# An antibody Fv at the surface of a paired amphipathic helix protein

The starting design is an antibody Fv that sits against helices and loops of its target, paired amphipathic helix protein SIN3 4-like from the IRL clade. Every structure here, and every gain, loss or neutral effect, is computed rather than measured.

Target: MSGSSSANNVISTDDTLVYLDEIKDAFKDEVEKFNDFIEIMRDFKERRIDVEDVASRVKELFKEHEELLMKFNNYLPDEYKISPQ

Starting design: VH: EVQLQESGPSLVKPSQTLSLTCSVTGDSISNDMWSWIRKFPGNKLEYMGYIKYDGSTYYHPSLKSRISITRDTSKNQHYLQLSSVTTEDTATYYCANGGLDYWGEGTLVTVSA VL: DIVLTQSPATLSVTPGDSVSLSCRASQSVYFFFHWYQQKSHESPRLLIKYADDLESGIPSRFSGSGSGTDFTLSINSVETEDFGMYFCQQAYKRPYTFGGGTKLEIK

In silico complex, binder last:
């Protein structure tokens, strides 16, 4: 899947699977939001949207889940790291 | 099947604006990002920029003062304009989708006095 | 900009040989890495996306491996239609960049 965006952050396959489970659990009562996350990732993989779109949409999707948002930064290039503002 | 075709002049004089059209068939240009890439003599490829589904753009920093990528969704076309060209802009120009899995045939543009 | 260095510049082989083409990035691009083939007088063709994902319609003798900075395109049993140029590309950090290419030619 997506790799880490930071040279200082080593992300294993197990870490990524744990993160995906955390996202799924955070949206357990809002299945449409989890599906939205998956669709953002699919659109990016298929190059229908760019990294700016990903950053913007993920920031909005995770606006009430700051810890998940900050973990998502591990997958973004430094210039697109998301601030929780 | 998605198909792309470049069109425009093959010869442009220095200081003029290079204008190319990419015609897309087999899909709506609103469903993807659309890219311009050029190949210089000597096999150097340069990713010039793209236009997104919502009309917003990204340009290579070295070209940003001279490049414009636009689109006309009613004609299913997108366009490249490169102003103030020099002989160093001589290249084969390709249009492609965002994933670079569909490419046009390419068009050689020579910039010569 | 992220520089991609391809080696060798030229690889001369006989059909039936198996070969590996190398591409090294100046900084990690993780999996955001693609391989293209360009035959004479043709447009580039996507072969491998995201380091190891074979594009639909590409023969299974092509495979990709690597992550981070070191990437390899492998061709098992080269066929006559495989001769041409091969380019690597990173799509991690804008501006996206291509390698200088490896020419695969008949010995």
């Amino acid at each position: 899947m997506s790799g880490s965006s930071s040279a200082n952050n080593v992300i294993s396959t197990d870490d990524t699977l744990v993160y995906l489970d955390e996202i799924k659990d955070a949206f357990k009562d809002e299945v449409e939001k989890f599906n939205d996350f998956i669709e953002i990732m699919r659109d990016f993989k298929e190059r229908r949207i760019d990294v700016e779109d990903v950053a913007s949409r993920v920031k909005e999707l995770f606006k009430e889940h700051e810890e998940l948002l900050m973990k998502f930064n591990n997958y973004l290039p430094d210039e697109y790291k998301i601030s929780p503002q | 099947e998605v198909q792309l075709q470049e069109s425009g002049p093959s010869l442009v004089k220095p200081s003029q604006t290079l204008s190319l059209t990419c015609s897309v068939t087999g899909d709506s240009i609103s469903n993807d990002m659309w890219s311009w890439i050029r190949k210089f003599p000597g096999n150097k490829l340069e990713y010039m920029g793209y236009i997104k589904y919502d009309g917003s753009t990204y340009y290579h920093p070295s070209l940003k003062s001279r490049i414009s990528i636009t689109r006309d969704t009613s004609k299913n076309q997108h366009y490249l304009q490169l102003s103030s060209v020099t002989t160093e802009d001589t290249a084969t120009y390709y249009c492609a989708n965002g994933g670079l899995d569909y490419w046009g045939e390419g068009t050689l543009v020579t910039v010569s006095a | 900009d992220i520089v991609l260095t391809q080696s060798p510049a030229t690889l001369s082989v006989t059909p039936g040989d198996s070969v590996s083409l190398s591409c090294r990035a100046s900084q990690s691009v993780y999996f955001f890495f693609h391989w293209y083939q360009q035959k004479s007088h043709e447009s580039p063709r996507l072969l491998i996306k995201y380091a190891d994902d074979l594009e639909s319609g590409i023969p299974s003798r092509f495979s990709g491996s690597g992550s981070g900075t070191d990437f390899t395109l492998s061709i098992n049993s080269v066929e006559t239609e495989d001769f041409g140029m091969y380019f690597c590309q990173q799509a991690y950090k804008r501006p996206y960049t291509f390698g200088g290419g490896t020419k695969l030619e008949i010995k």

Binder residues are marked heavy or light, and all others belong to the target. Numbering is sequential along each chain.

Heavy Met33 lies against target Arg48, Ile49 and Asp50, while heavy Tyr50, Lys52 and Tyr53 make polar contacts around Asp50 and Asp53. Light Arg94 pairs with Asp50 and Glu52. Light Phe32 meets Phe44, light Tyr50 meets Lys45, and light Tyr92 rests on Pro77.

Each variant is built from, and compared with, the best design so far, called the reference.

## Around target Phe44, Lys45 and Arg47

What do heavy p.Gly98Ile, light p.Phe31Arg and light p.Tyr50Lys do together? Predicted affinity decreases sharply. The variant cannot be placed reliably, so its contacts are unknown. A branched side chain in CDR-H3 may crowd Arg47, and the added positive charges may suit the neighbourhood of Lys45 poorly.

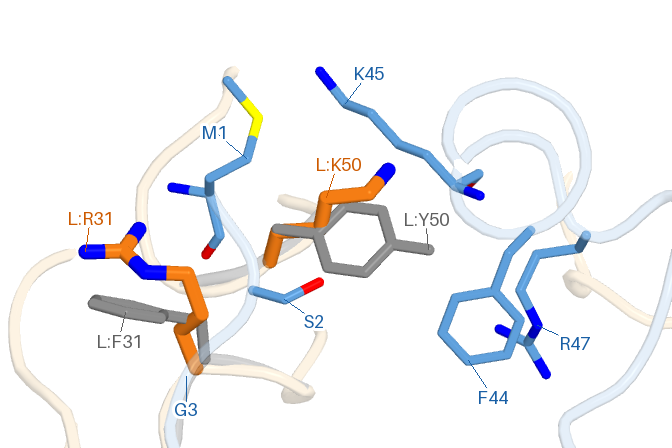
Light p.Phe31Arg and p.Tyr50Lys are laid onto the reference pose near Phe44, Lys45 and Arg47, with old side chains gray, new ones orange and target residues blue. These views use one predicted model apiece and draw its polar contacts as dashes; the text counts only contacts that most of the models share.

How about heavy p.Gly98Ser with light p.Tyr30Phe and p.Phe32Trp? These are expected to hurt greatly, and no dependable pose emerges. Even serine may be too large beside Arg47, although the bulkier CDR-L1 ring near Phe44 could also be responsible.

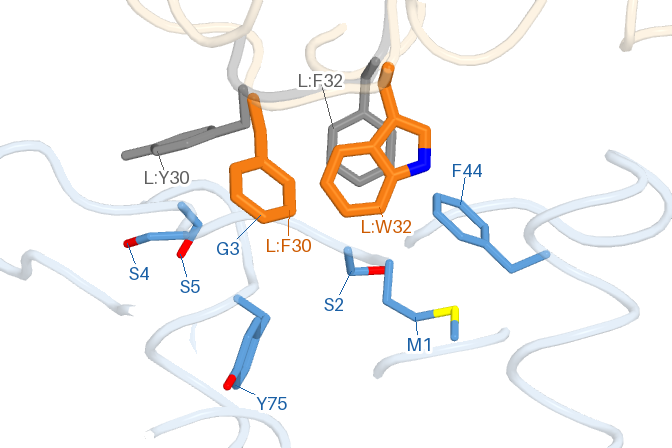
Light p.Tyr30Phe and p.Phe32Trp are overlaid on the reference pose near Phe44, Tyr75 and the target's N-terminus.

What follows from heavy p.Ser30Thr and light p.Ala91Thr? Predicted affinity is higher, and this variant becomes the reference. In CDR-L3, threonine settles against Arg47, which alanine only grazes, while heavy position 30 stays out of steady contact. Better filling beside the arginine is a plausible cause, though neither mutation is tested alone.

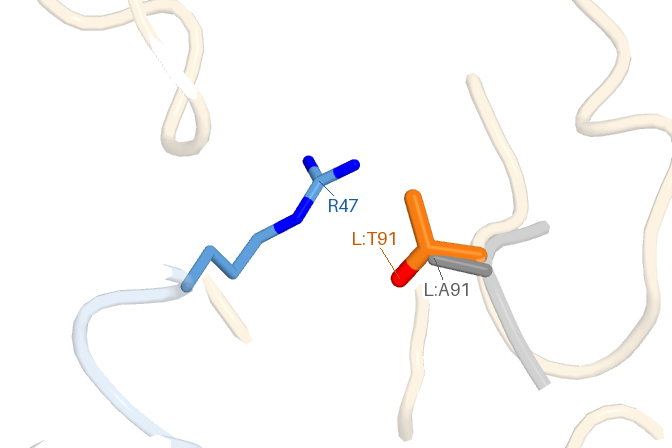
Light p.Ala91Thr appears beside Arg47.

How does heavy p.Met33Ser fare with light p.Phe32Leu and p.Tyr50Trp? Predicted affinity is much lower, and the placement is uncertain. Serine probably cannot replace methionine's contact along Arg48 to Asp50, but the side chains facing Phe44 and Lys45 change too.

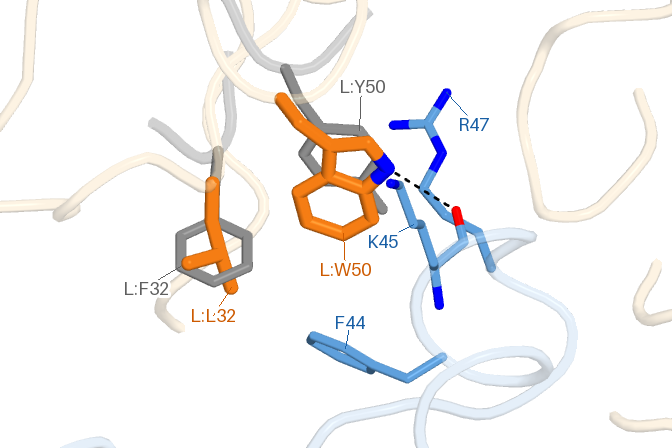
Light p.Tyr50Trp and p.Phe32Leu are shown with Phe44, Lys45 and Arg47.

## The Arg47 to Asp50 loop and its flanks

What happens with heavy p.Asp32Ile and p.Tyr53Asn? Predicted affinity decreases steeply. In CDR-H2, asparagine gives up tyrosine's contact with Ile49 and its hydrogen bonds to Asp53 and Arg57. The isoleucine only brushes Arg48, the pose shifts, and heavy Met33 leaves Arg48, so the cost may reflect a wider rearrangement.

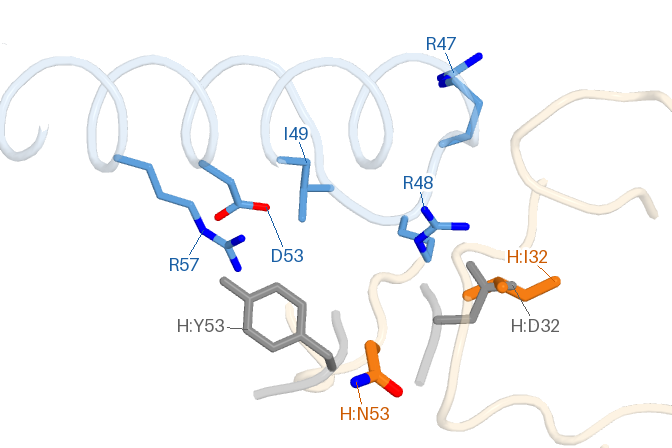
Heavy p.Tyr53Asn and p.Asp32Ile are shown with Arg47, Arg48, Ile49, Asp53 and Arg57.

What is the effect of heavy p.Asn31Ser with light p.Phe32Ala? Predicted affinity is about the same, and the reference stays. Serine skims Arg48 as asparagine does. Alanine loses the contact with Phe44, which suggests that this aromatic pairing is dispensable.

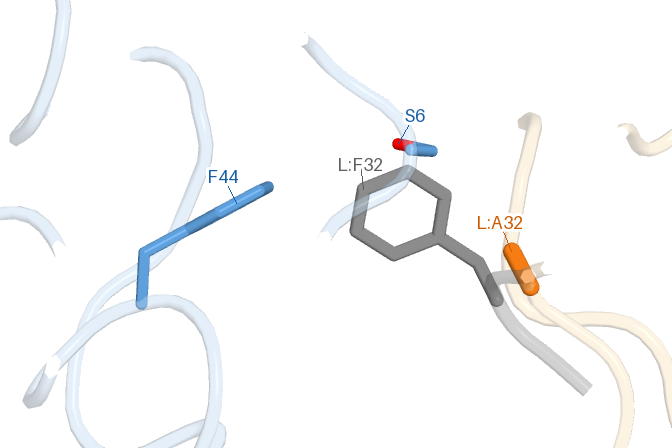
Light p.Phe32Ala is shown with Ser6 and Phe44.

What about heavy p.Gly98Ala with light p.Gln89Gly and p.Thr91Asn? The set is expected to hurt badly, with no reliable placement. All three positions border Arg47 in the reference, where the glycine backbone hydrogen-bonds to it and the threonine lies alongside. Reshaping this pocket may dislodge the arginine.

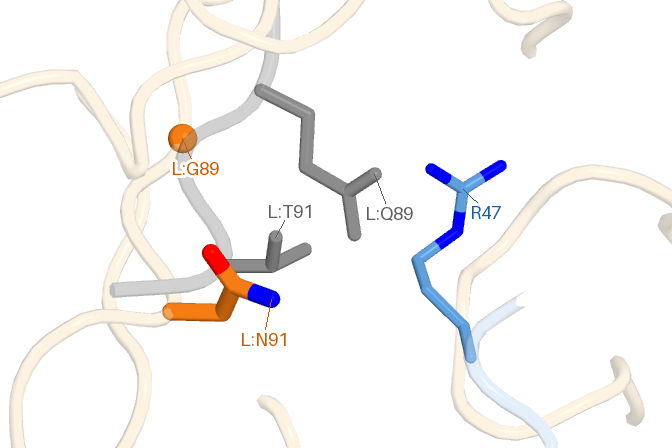
Light p.Thr91Asn and p.Gln89Gly appear with Arg47.

How do heavy p.Asn31Pro and light p.Tyr96Phe compare? Predicted affinity is lower. The positions keep their faint contacts with Arg48 and Arg47, respectively, while heavy Met33 gains Arg47 and light Tyr30 gains Val10. The contacts do not explain the decrease.

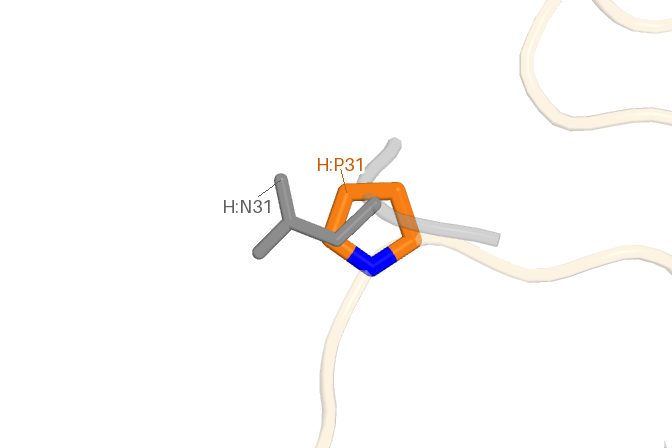
Heavy p.Asn31Pro is shown with no target residue close enough to draw.

What comes of light p.Tyr92Arg, p.Lys93Phe and p.Tyr96Glu, all in CDR-L3? Predicted affinity hardly changes, and none is kept. Glutamate forms a salt bridge with Arg47, arginine loses most of tyrosine's contact with Pro77, and contact with Glu79 stays marginal. The gain and loss may cancel.

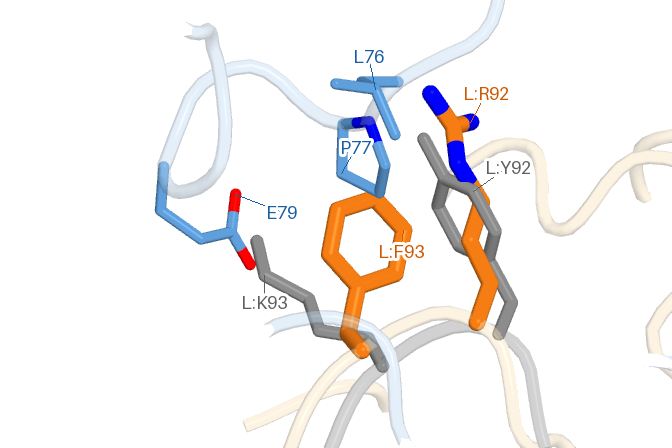
Light p.Tyr92Arg and p.Lys93Phe are shown with Leu76, Pro77 and Glu79.

And heavy p.Asp32Pro, p.Tyr53Phe and p.Leu100Met? Predicted affinity is far lower, and the pose is unresolved. Phenylalanine lacks the hydroxyl for hydrogen bonding to Asp53 and Arg57, proline may distort CDR-H1, and methionine alters a neighbour of Arg47. Their effects cannot be separated.

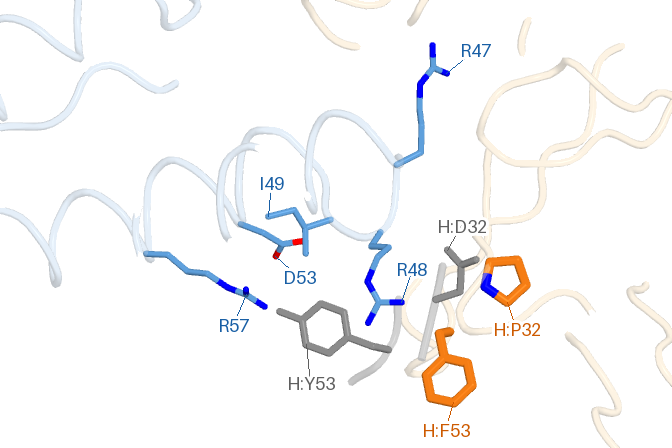
Heavy p.Tyr53Phe and p.Asp32Pro appear with Arg47, Arg48, Ile49, Asp53 and Arg57.

## The edges at target Tyr75 and Asp53

What results from heavy p.Asn31Ser with light p.Tyr30Leu and p.Asp53Glu? Predicted affinity increases, and all three enter the reference. In CDR-L1, leucine reaches Tyr75, whereas the tyrosine it replaces has no steady partner. Light Phe31 also meets Tyr75, light Tyr92 hydrogen-bonds to the Leu76 backbone, and heavy Met33 gains Arg47. The glutamate preserves a salt bridge with Lys45 and the serine remains peripheral, so new hydrophobic contact seems the likeliest contributor.

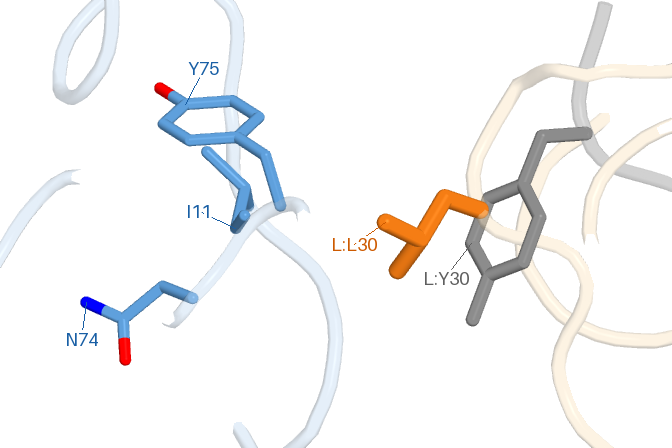
Light p.Tyr30Leu is shown with Ile11, Asn74 and Tyr75.

How do heavy p.Met33Tyr and p.Tyr53Gln fare? They are expected to hurt considerably. The new tyrosine covers Arg48 to Asp50 but misses Arg47, and glutamine trades the contacts with Ile49, Asp53 and Arg57 for a hydrogen bond to the Arg48 backbone. The pose shifts, and heavy Tyr50 and Lys52 lose their close fit against Asp50, perhaps outweighing the contacts gained elsewhere.

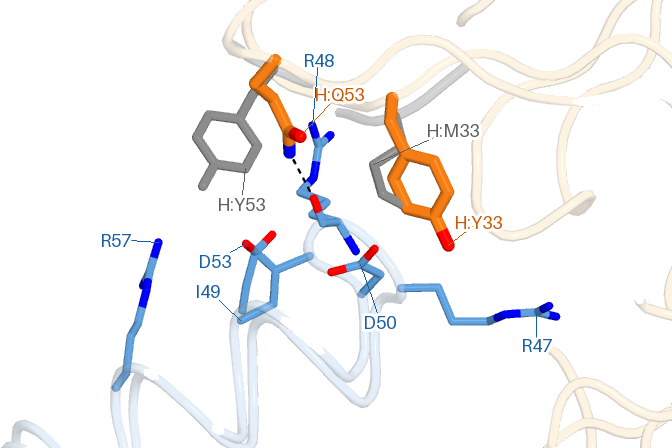
Heavy p.Met33Tyr and p.Tyr53Gln appear with Arg47 to Asp50, Asp53 and Arg57.

What do light p.Phe32Ala and p.Phe33Leu do? Predicted affinity stays roughly level, so the reference stands. The Phe44 contact goes, and light position 33 has no steady partner either way. A shifted pose also sheds contacts with Arg47 and Tyr75, leaving the neutral result unexplained.

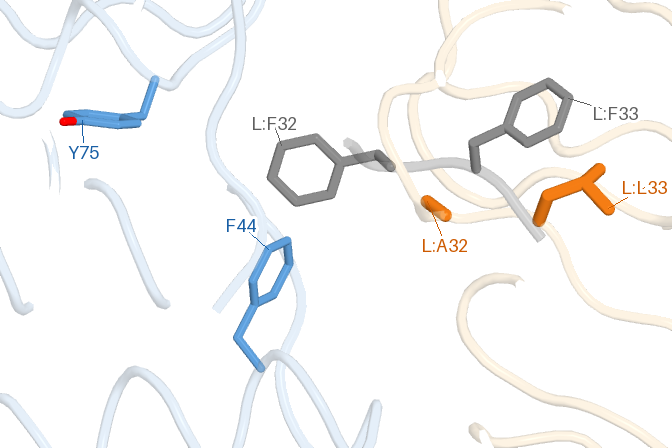
Light p.Phe32Ala and p.Phe33Leu are shown with Phe44 and Tyr75.

What if heavy p.Tyr53Ser accompanies light p.Phe32Ala and p.Phe33Leu? Predicted affinity is again essentially unchanged, and nothing is carried forward. The same losses recur, and serine also drops the contacts with Ile49, Asp53 and Arg57. Heavy Tyr53 therefore seems less important than its contacts suggest.

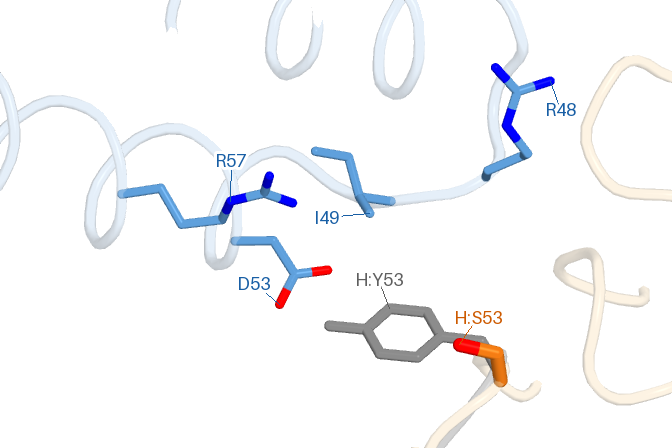
Heavy p.Tyr53Ser appears with Arg48, Ile49, Asp53 and Arg57.

## The charged contacts and their surroundings

Where do heavy p.Gly98Glu and light p.Arg94His lead? Predicted affinity decreases greatly, and no trustworthy pose is found. Histidine, shorter and mostly neutral, is unlikely to reproduce arginine's salt bridges with Asp50 and Glu52 and its hydrogen bond to Tyr80. Glutamate may crowd Arg47 despite its complementary charge.

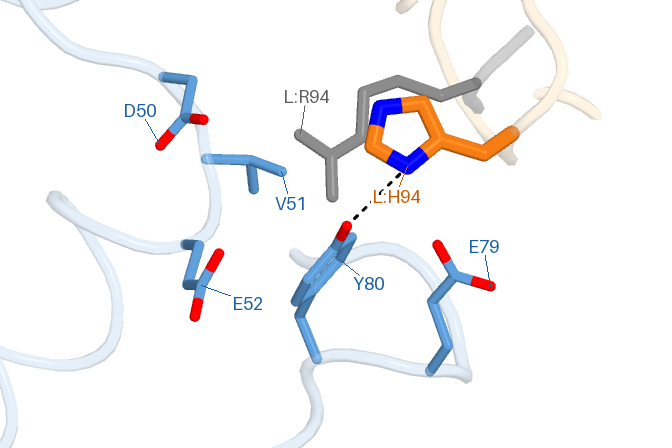
Light p.Arg94His is shown with Asp50, Val51, Glu52, Glu79 and Tyr80.

What about heavy p.Gly99Asp with light p.Phe31Tyr and p.Glu53Val? Predicted affinity is much lower. Aspartate fits against Arg47 more closely than glycine, and light Lys93 gains a salt bridge with Glu79. However, the mutated light positions lose Tyr75 and the Lys45 salt bridge, and the heavy chain sheds contacts with Asp50 and Asp53. These losses probably dominate.

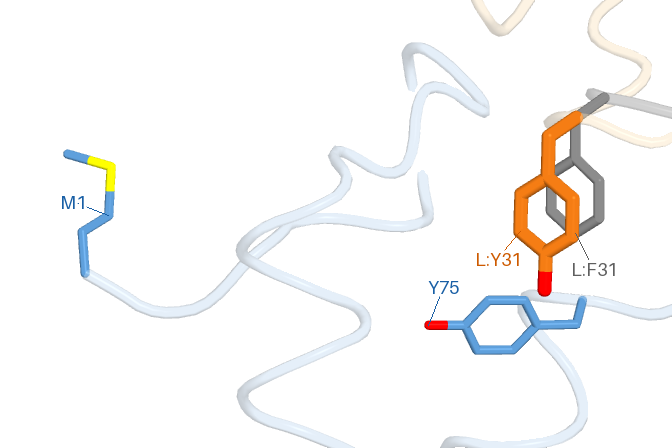
Light p.Phe31Tyr appears with Met1 and Tyr75.

How does heavy p.Tyr53Ser fare with light p.Phe32Ala and p.Ala51Ile? The combination is expected to help and becomes the reference. Both aromatic side chains give up their contacts, heavy Met33 leaves Asp50, and the CDR-L2 isoleucine, like the alanine before it, has no steady target partner. Contacts do not explain the gain. The neutral variant with both truncations carries light p.Phe33Leu in place of p.Ala51Ile, so an indirect effect on the light-chain loops is possible.

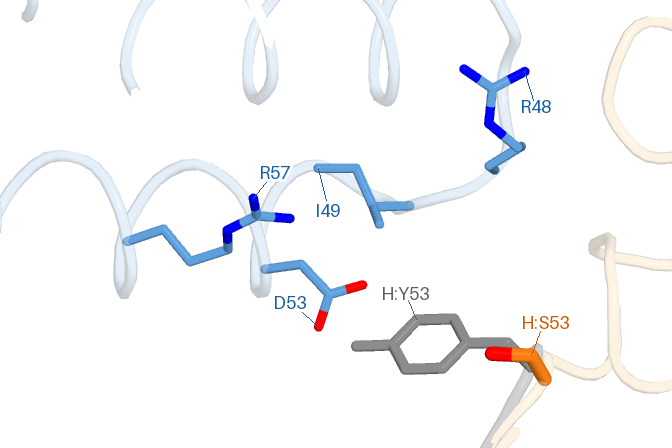
Heavy p.Tyr53Ser is shown with Arg48, Ile49, Asp53 and Arg57.

## The whole interface

The best design carries heavy p.Ser30Thr, p.Asn31Ser and p.Tyr53Ser, with light p.Tyr30Leu, p.Phe32Ala, p.Ala51Ile, p.Asp53Glu and p.Ala91Thr. Its predicted affinity is far higher than that of the starting design, and its interface is modelled with confidence.

Final design: VH: EVQLQESGPSLVKPSQTLSLTCSVTGDSITSDMWSWIRKFPGNKLEYMGYIKSDGSTYYHPSLKSRISITRDTSKNQHYLQLSSVTTEDTATYYCANGGLDYWGEGTLVTVSA VL: DIVLTQSPATLSVTPGDSVSLSCRASQSVLFAFHWYQQKSHESPRLLIKYIDELESGIPSRFSGSGSGTDFTLSINSVETEDFGMYFCQQTYKRPYTFGGGTKLEIK

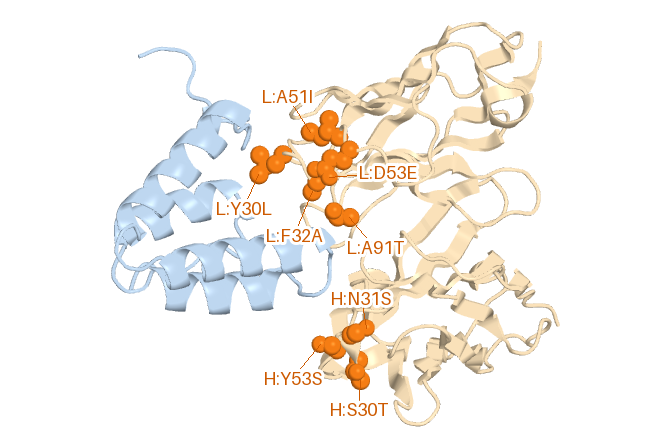
The final complex shows the target in pale blue, the binder in pale orange and side chains that differ from the start as orange spheres.

The predictions favor long, positively charged side chains facing the target's acidic patch: heavy Lys52 for Asp50 and Asp53, and light Arg94 for Asp50 and Glu52. Heavy Tyr50 adds a hydrogen bond to Asp50, and flexible heavy Met33 lies along Arg47 to Ile49. Target Lys45 is met by the ring of light Tyr50 and an acid at light position 53.

They also favor leucine at light position 30, against Asn9, Ile11 and Tyr75, with light Tyr92 resting on Pro77 nearby. The rings at heavy position 53 and light position 32 can give way to serine and alanine, respectively.

Variants that replace heavy Gly98, Gly99, Asp32 or Met33, or light Tyr50 or Arg94, all have much lower predicted affinity. Each carries other mutations too, so individual blame is uncertain. The most consistent preference in the predictions is to keep glycine at heavy position 98, leaving room for target Arg47.